# Side-chain substitutions in a minibinder against a DUF2911 protein

The starting design was a helical minibinder of 68 residues that sat mainly against the loops of its target, a DUF2911 domain-containing protein from Bacteroidota. Every structure and binding change we will discuss was computed, not observed in an experiment.

Target sequence: MKTTLHVFVAVLISSATYAQHEHHQPAESETAKPKPKSPRQSAMAMVGDNHVHVDYGSPSVRGRQIWNGLVAYDQVWASGAHKATWIDFSQDVTINGKLVPKGKYGFFTIPGPKEWTLILSKDWDMHLADDYKPEQDIVRVQVKPEMHQNVTEALTYEVVPEGKKKGEIKMRWDKLSVSLPFQNK

Starting design: FRFSEEIRRRLKSPEQRRALDEKERGFEEALRRGVPKEEAAEAMIREMRRRGFPSQLFMDMWEELEAA

Backbone model:
């Protein structure tokens, strides 16, 4: 037994798409001290004339317990690795009935077992959530995570248009996803 | 094994900073007993979560534990 490997497995299934797994197929992966394992990624789409851009560090599960393990419940999380996740709207939007002017915002979350709080903050330029201050929040939305049967190995954001006026920013990792709905002004 | 000065500085609670030495020793002891490194790291992170350590540090802590 051995090969720990993981090598394979991957499975994935996102549309960004699914992974290329795995493997484990490059066949080794038992030691190594690589550079940061969480590459920086972007997700973007137009929702009508609004260019919505998410920038994030994309960690992988790597056989760890993610929820209420690596990422504790009831504590703020930068919803990504390394530098905080940020979202840039090129037009004003409303989120949860609140006006969010165009611009760049830090995206933070507070995971919970039944409900997550999704947060946009005026502070976007920090490592993880080290300098997070609730006084800088401009909107908070409570959402229920959607549970999935298959693991999303690498944390993935997607901007999903719903016509020309509405959209959502979806984050998937491990066996769940959360979505932040927004509407262009 | 010791976490970096950067990790220690980012812990705002003096009590948690003082407790870190004990956690570091526990990790070293587990390794000396032959516990696989990933298993020992996960146990430490789980205990720190239970004790209310700020979870935003855990990803960076994992990287340092993996490098040990």
């Amino acid at each position: 037994m051995k090969t720990t490997l993981h090598v394979f497995v991957a499975v994935l299934i996102s549309s960004a798409t699914y992974a290329q797994h795995e493997h484990h197929q490059p066949a080794e992966s038992e030691t190594a001290k690589p550079k940061p394992k969480s590459p920086r990624q972007s997700a973007m789409a137009m929702v009508g004339d609004n260019h919505v851009h998410v920038d994030y560090g994309s960690p992988s599960v790597r056989g760890r317990q993610i929820w209420n393990g690596l990422v504790a419940y009831d504590q703020v999380w930068a919803s990504g690795a390394h530098k905080a996740t940020w979202i840039d709207f090129s037009q004003d939007v409303t989120i949860n009935g609140k006006l969010v002017p165009k611009g760049k915002y830090g995206f933070f979350t507070i995971p919970g077992p039944k409900e997550w709080t999704l947060i946009l903050s005026k502070d976007w330029d920090m490592h993880l959530a080290d300098d997070y201050k609730p006084e800088q929040d401009i909107v908070r939305v409570q959402v229920k995570p959607e549970m999935h049967q298959n693991v999303t190995e690498a944390l993935t954001y997607e901007v999903v248009p719903e016509g020309k006026k509405k959209g959502e920013i979806k984050m998937r990792w491990d066996k769940l996803s959360v979505s932040l709905p927004f509407q262009n002004k | 094994f010791r976490f970096s000065e950067e990790i220690r500085r980012r812990l705002k609670s003096p009590e948690q900073r003082r407790a870190l030495d004990e956690k570091e020793r526990g990790f070293e002891e587990a390794l000396r007993r032959g516990v696989p490194k990933e298993e020992a790291a996960e146990a430490m992170i789980r205990e720190m979560r239970r004790r209310g350590f700020p979870s935003q540090l855990f990803m960076d802590m994992w990287e340092e534990l993996e490098a040990a």

Binder helix 4 supplied most of the interface. Its Met59 nestled among target Pro59, Leu70, Trp77, Ala81 and Trp173, while its Asp60 and Glu66 met target His127 and Arg62. From helix 3, Arg49 reached the target loop around Asn68, and from helix 1, Arg10 paired with target Asp130.

## Lys12Glu and Trp62Leu

Binder Lys12, in a loop, grazed target Asp130, while Trp62 on helix 4 lay against target Arg64 and Leu70. Judged against the parent sequence, meaning the best design so far, Lys12Glu with Trp62Leu conferred greatly diminished predicted binding.

No reliable pose emerged. Leucine may have fitted poorly, or glutamate may have repelled Asp130, but we could not separate the two.

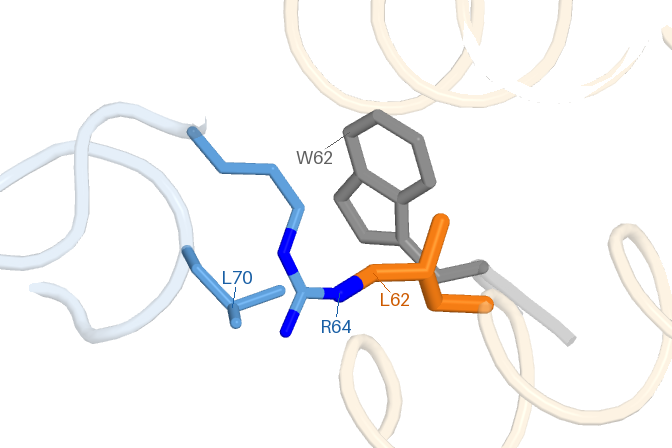
Trp62Leu near target Arg64 and Leu70, with the old side chain in gray, the new one in orange and target residues in blue. Here and below, any dashes link polar atoms that lie close in one sampled model; only those that persist from model to model count as bonds in the text.

## Glu42Arg and Trp62Tyr

Binder Glu42, on helix 3, only brushed target Gln65, and Trp62 rested on target Arg64 and Leu70. Once Glu42Arg and Trp62Tyr were made, the modelled interaction was undermined.

Both new side chains met Arg64, but tyrosine missed Leu70. The lost hydrophobic contact or the added positive charge beside Arg64 could have been responsible.

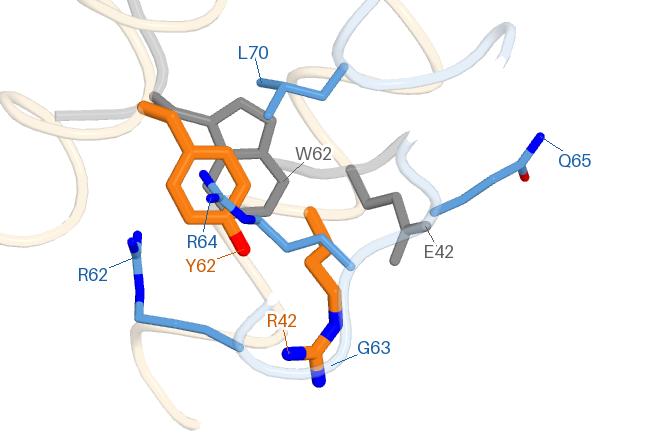
Trp62Tyr and Glu42Arg with target Arg62, Gly63, Arg64, Gln65 and Leu70.

## Arg10Trp

Binder Arg10 formed a salt bridge with target Asp130. The Arg10Trp variant was expected to show far weaker binding than the parent sequence.

The binder could not be placed with confidence, plausibly because a bulky, neutral ring could not replace the charge pair.

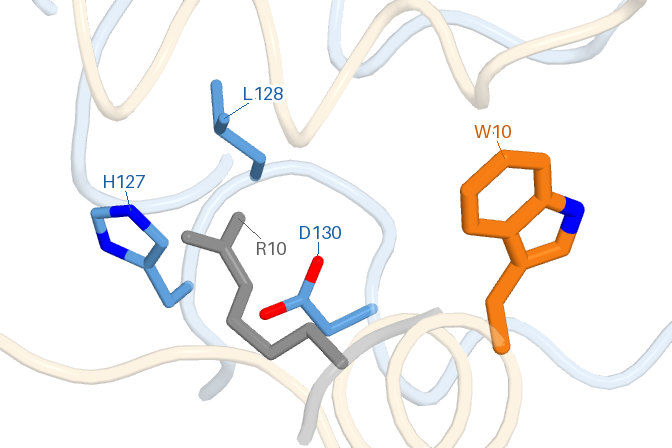
Arg10Trp, laid onto the earlier design's pose, near target His127, Leu128 and Asp130.

## Pro54Asn

Binder Pro54, in the loop before helix 4, scarcely touched target Gln75. Judged against the parent sequence, Pro54Asn conferred diminished computed binding.

Asparagine touched Gln75 just as lightly, while binder Met59 lost target Trp173. Proline restricts the backbone, so it may have helped position the following helix.

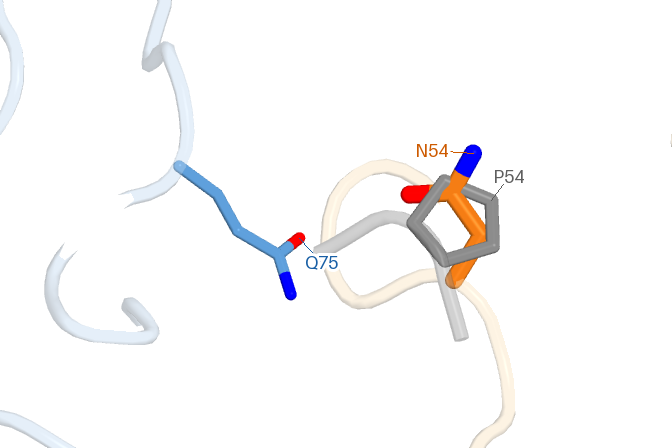
Pro54Asn beside target Gln75.

## Phe58Trp

Binder Phe58, on helix 4, leaned on target Leu70. Once Phe58Trp was made, the predicted interaction was severely undermined.

There was no dependable pose to inspect, but the larger ring may have been too much for the space available.

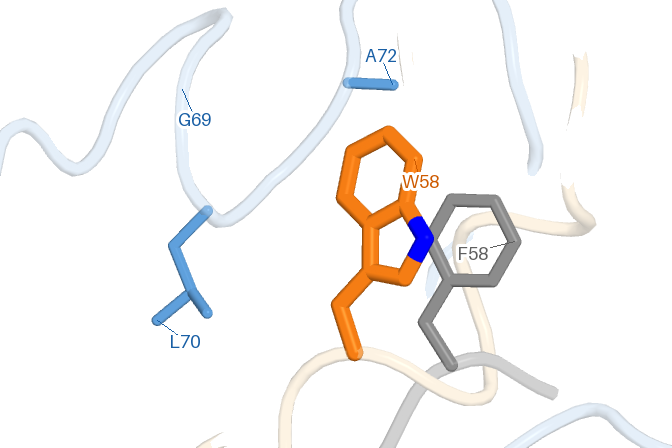
Phe58Trp with target Gly69, Leu70 and Ala72.

## Glu38Leu

Binder Glu38, on helix 3, had no consistent contact with the target. The Glu38Leu variant was predicted to show stronger binding than the parent sequence, and it was carried forward.

Leucine only grazed target Arg62. Elsewhere, binder Glu42 gained a hydrogen bond to the backbone of target Gln65, and binder Glu66 met target Lys37. The benefit may therefore have been indirect, through how the helices settled.

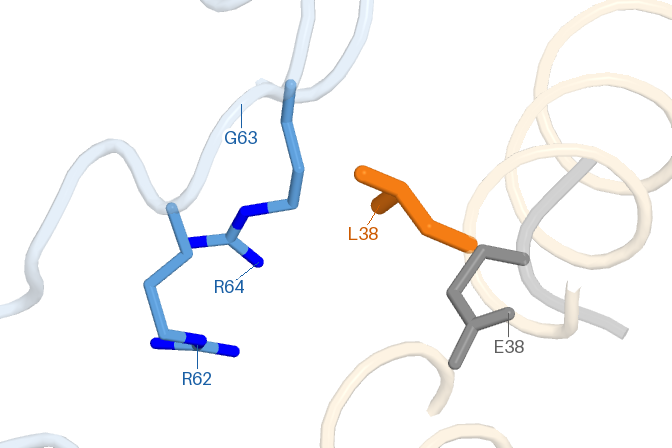
Glu38Leu with target Arg62, Gly63 and Arg64.

## Ser55Ala

Binder Ser55, on helix 4, hydrogen-bonded to target Gln75 through both backbone and side chain. Judged against the parent sequence, Ser55Ala conferred essentially no change in predicted binding, and serine stayed.

Alanine rested against Gln75 without those bonds, which suggested that they were worth little more than simple packing.

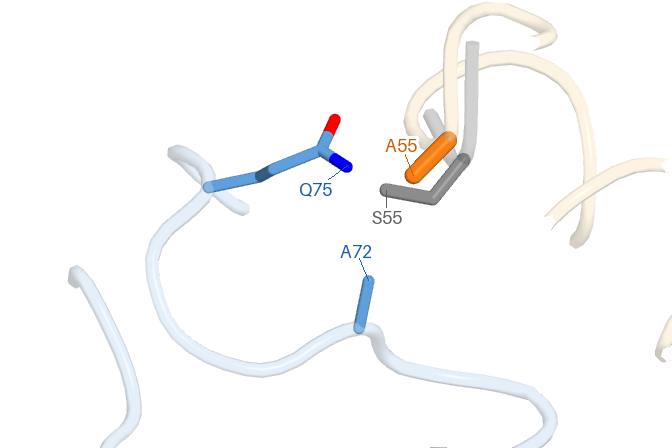
Ser55Ala with target Ala72 and Gln75.

## Glu42Gln and Arg49Met

Binder Glu42 hydrogen-bonded to the backbone of target Gln65, while Arg49 lay against target Asn68 and bonded to its backbone. Once Glu42Gln and Arg49Met were made, the modelled interaction was strengthened, and both joined Leu38 in the parent sequence.

Gln42 kept the backbone bond. Met49 lay along target Asn68, Gly69 and Ala72, although binder Met59 lost target Trp77. A flexible, nonpolar chain may have suited this stretch of small residues, but neither substitution was tested alone.

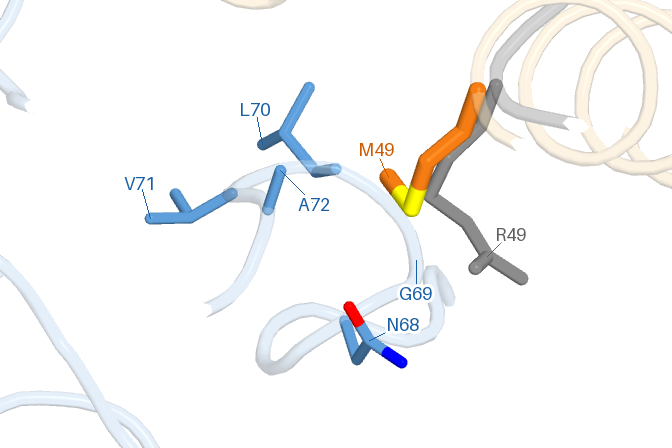
Arg49Met beside the target stretch from Asn68 to Ala72.

## Pro54Ile

Binder Pro54 still made only glancing contact with target Gln75. The Pro54Ile variant was expected to bind much more weakly than the parent sequence.

No trustworthy pose was found. As with asparagine, losing proline's constraint was a plausible cause, perhaps compounded by isoleucine's branching near the backbone.

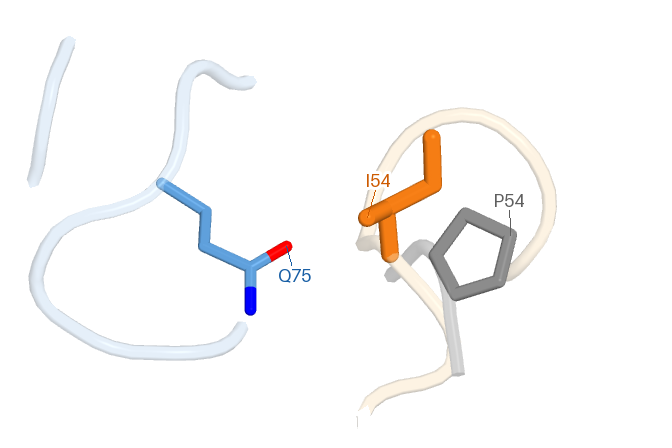
Pro54Ile, laid onto the earlier design's pose, beside target Gln75.

## Leu38Gln

By now, binder Leu38 rested against target Gly63 and Arg64. Judged against the parent sequence, Leu38Gln conferred about the same computed binding, so leucine stayed.

Glutamine hydrogen-bonded to the backbones of target Arg62 and Gly63. Binder Met59 regained target Trp77, while binder Ser55 lost its backbone bond to target Gln75. Polar contacts could apparently stand in for packing here.

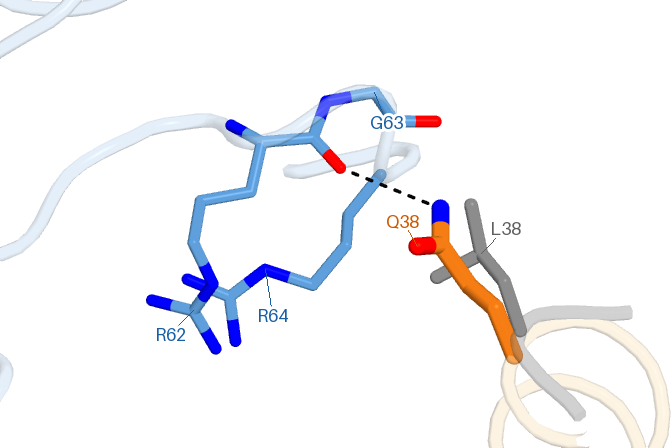
Leu38Gln with target Arg62, Gly63 and Arg64.

## Asp60Tyr

Binder Asp60 sat against target His127 and hydrogen-bonded to it. Once Asp60Tyr was made, the predicted interaction was undermined.

Tyrosine also bonded to His127 and spread across target His82, His127 and Leu128, yet binder Ser55 lost its backbone bond to target Gln75. Broader contact did not pay, perhaps because a small carboxylate suited the histidine better.

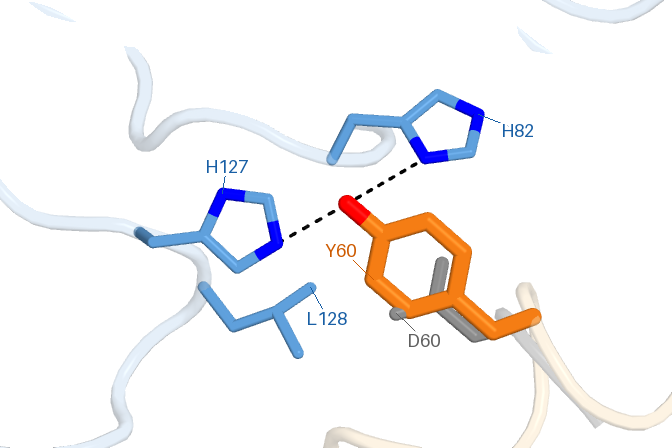
Asp60Tyr with target His82, His127 and Leu128.

## Pro54Tyr and Glu63His

Binder Pro54 brushed target Gln75, and Glu63 on helix 4 hydrogen-bonded to target His82. The variant with Pro54Tyr and Glu63His was predicted to show far weaker binding than the parent sequence.

Its placement was uncertain. The earlier proline replacements made Pro54Tyr a suspect, though disturbing the His82 bond could also have contributed.

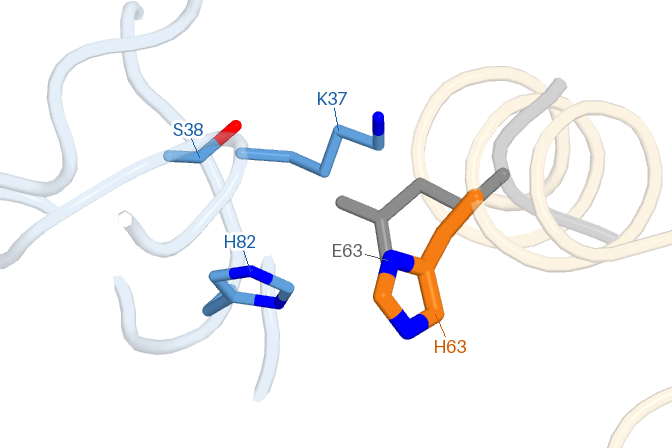
Glu63His with target Lys37, Ser38 and His82.

## Ser55His

Binder Ser55 still held its hydrogen bonds to target Gln75. Judged against the parent sequence, Ser55His conferred diminished modelled binding.

Histidine touched target Ala72 and Gln75 and bonded to the latter. Binder Met59 regained target Trp77, but binder Glu63 lost its bond to target His82. Since alanine had been tolerated, the extra bulk may have nudged helix 4.

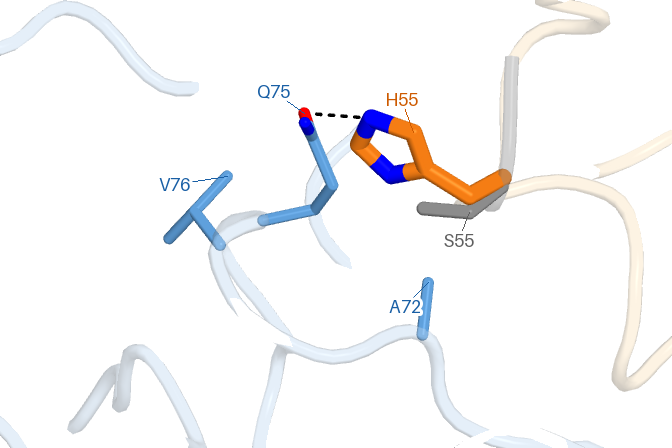
Ser55His, with the old binder laid onto the new pose, near target Ala72, Gln75 and Val76.

## Trp62Met

Binder Trp62 lay across target Arg64 and Leu70. Once Trp62Met was made, the computed interaction was greatly strengthened, and this variant became the parent sequence.

Methionine kept only Leu70, but binder Gln42 now met Arg64 and binder Met59 recovered target Trp77. Binder Leu38 lost target Gly63, and Ser55 traded its bonds to target Gln75 for packing. A slender, flexible chain may have held Leu70 while letting its neighbours settle. Branched leucine and rigid tyrosine might not have allowed this, although each had come with a second substitution.

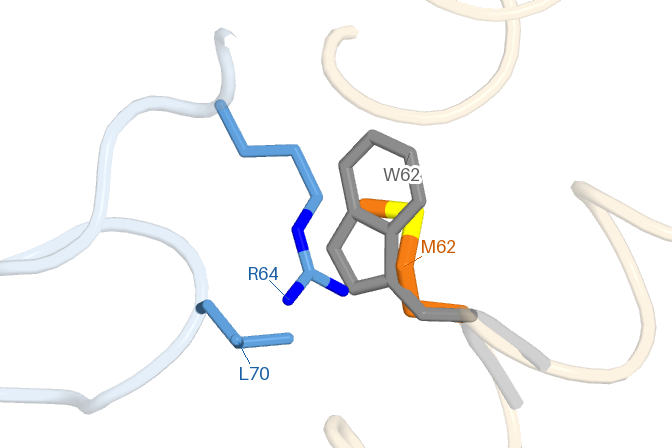
Trp62Met with target Arg64 and Leu70.

## Ile45Ala and Met49Arg

On binder helix 3, Ile45 grazed target Gly69, and Met49 covered target Asn68, Gly69 and Ala72. The variant with Ile45Ala and Met49Arg was expected to bind far more weakly than the parent sequence.

Ala45 made no lasting contact, while Arg49 touched Gly69 and Ala72 and bonded to the Gly69 backbone. The pose shifted, with binder Glu63 bonding to target Ser38 and Ser55 losing its packing against target Gln75. Reduced nonpolar support along helix 3 was a possible cause, though neither substitution could be singled out.

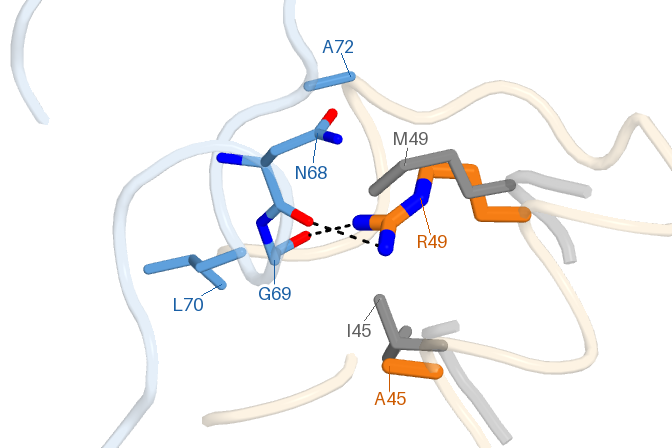
Met49Arg and Ile45Ala with target Asn68, Gly69, Leu70 and Ala72.

## Asp60His

Binder Asp60 remained hydrogen-bonded to target His127. Judged against the parent sequence, Asp60His conferred sharply diminished predicted binding.

Histidine found no steady partner. Binder Met59 exchanged target Gly80 for Trp173, and binder Ser55 regained a bond to target Gln75. Together with the tyrosine result, this suggested a preference for a compact, acidic side chain.

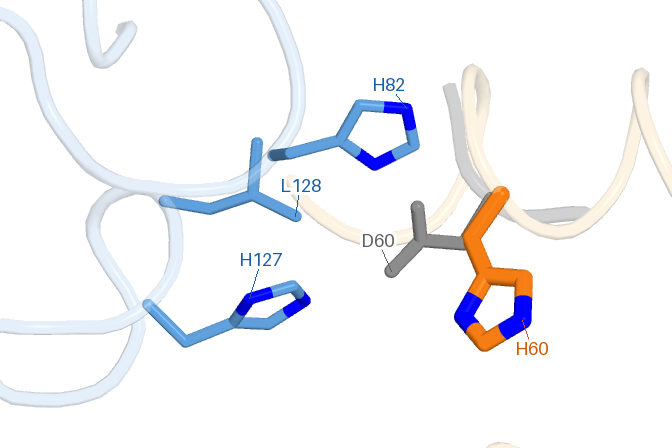
Asp60His with target His82, His127 and Leu128.

## Glu66Lys

Binder Glu66 formed salt bridges with target Arg62 and Arg64. Once Glu66Lys was made, the modelled interaction was undermined.

Lysine put a positive charge near Arg62, and binder Leu38 lost Arg64. Binder Ser55 regained its bonds to target Gln75 and Phe58 its contact with target Leu70, but turning attraction into repulsion probably outweighed these gains.

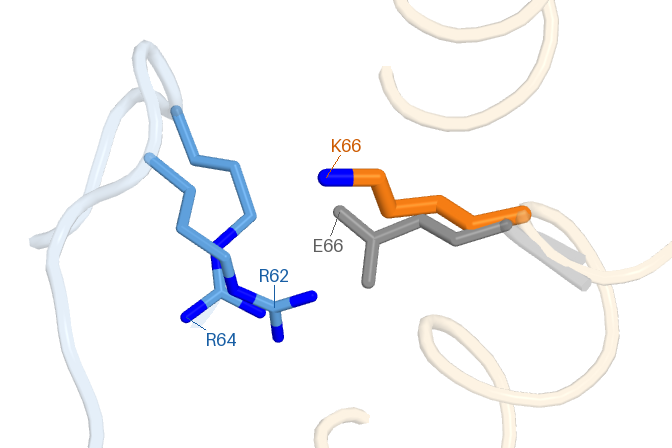
Glu66Lys with target Arg62 and Arg64.

## Arg10Gln

Binder Arg10 still made its salt bridge to target Asp130. The Arg10Gln variant was predicted to show weaker binding than the parent sequence.

Glutamine hardly reached Asp130. Like tryptophan it carried no charge, which pointed to the salt bridge as arginine's likely contribution.

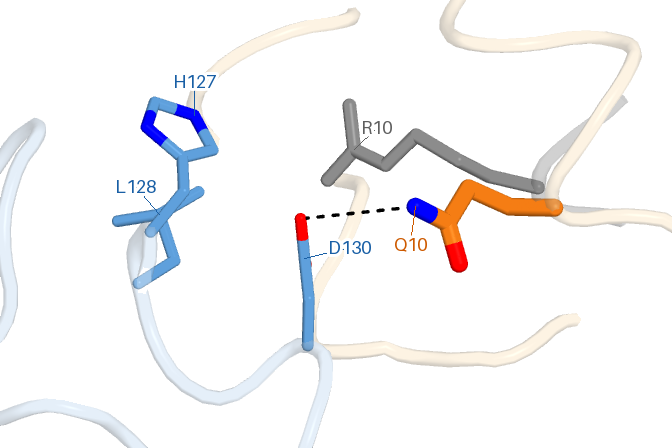
Arg10Gln with target His127, Leu128 and Asp130.

## The final design and what the target wanted

The best design overall carried Glu38Leu, Glu42Gln, Arg49Met and Trp62Met. It was predicted to bind far better than the starting design, with a confidently modelled interface.

Final design: FRFSEEIRRRLKSPEQRRALDEKERGFEEALRRGVPKLEAAQAMIREMMRRGFPSQLFMDMMEELEAA

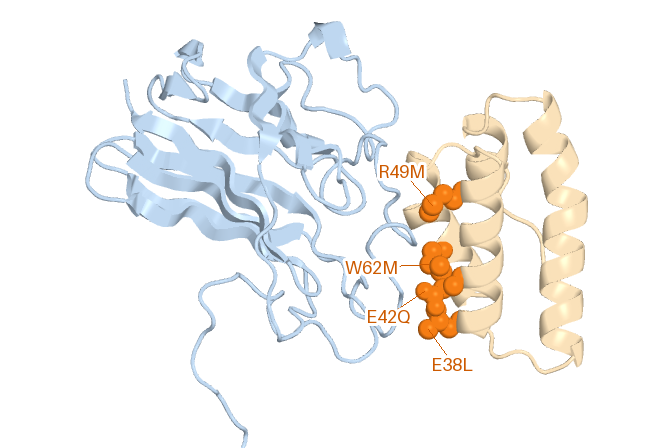
The whole final complex, with the target in pale blue, the binder in pale orange and side chains that differ from the start as orange spheres.

The predictions favored a flexible, nonpolar centre, with binder Met62 on target Leu70 and Met49 along target Asn68, Gly69 and Ala72, though position 49 was never changed alone. Binder Met59, never substituted, sat among target Pro59, Leu70, Trp77, Gly80 and Ala81.

Around that centre they favored matched polar partners: binder Arg10 for target Asp130, Asp60 for target His127, and Glu66 for target Arg62 and Arg64. Near those arginines, binder position 38 accepted neutral leucine or glutamine, and Gln42 bonded to the backbone of target Gln65.

They also favored keeping binder Pro54, despite its slight contact, and a small residue at 55. The changes to avoid were tryptophan at 58, rings at 55 or 60, removing the charge at 10 or reversing it at 66, and giving up Ile45 and Met49 together.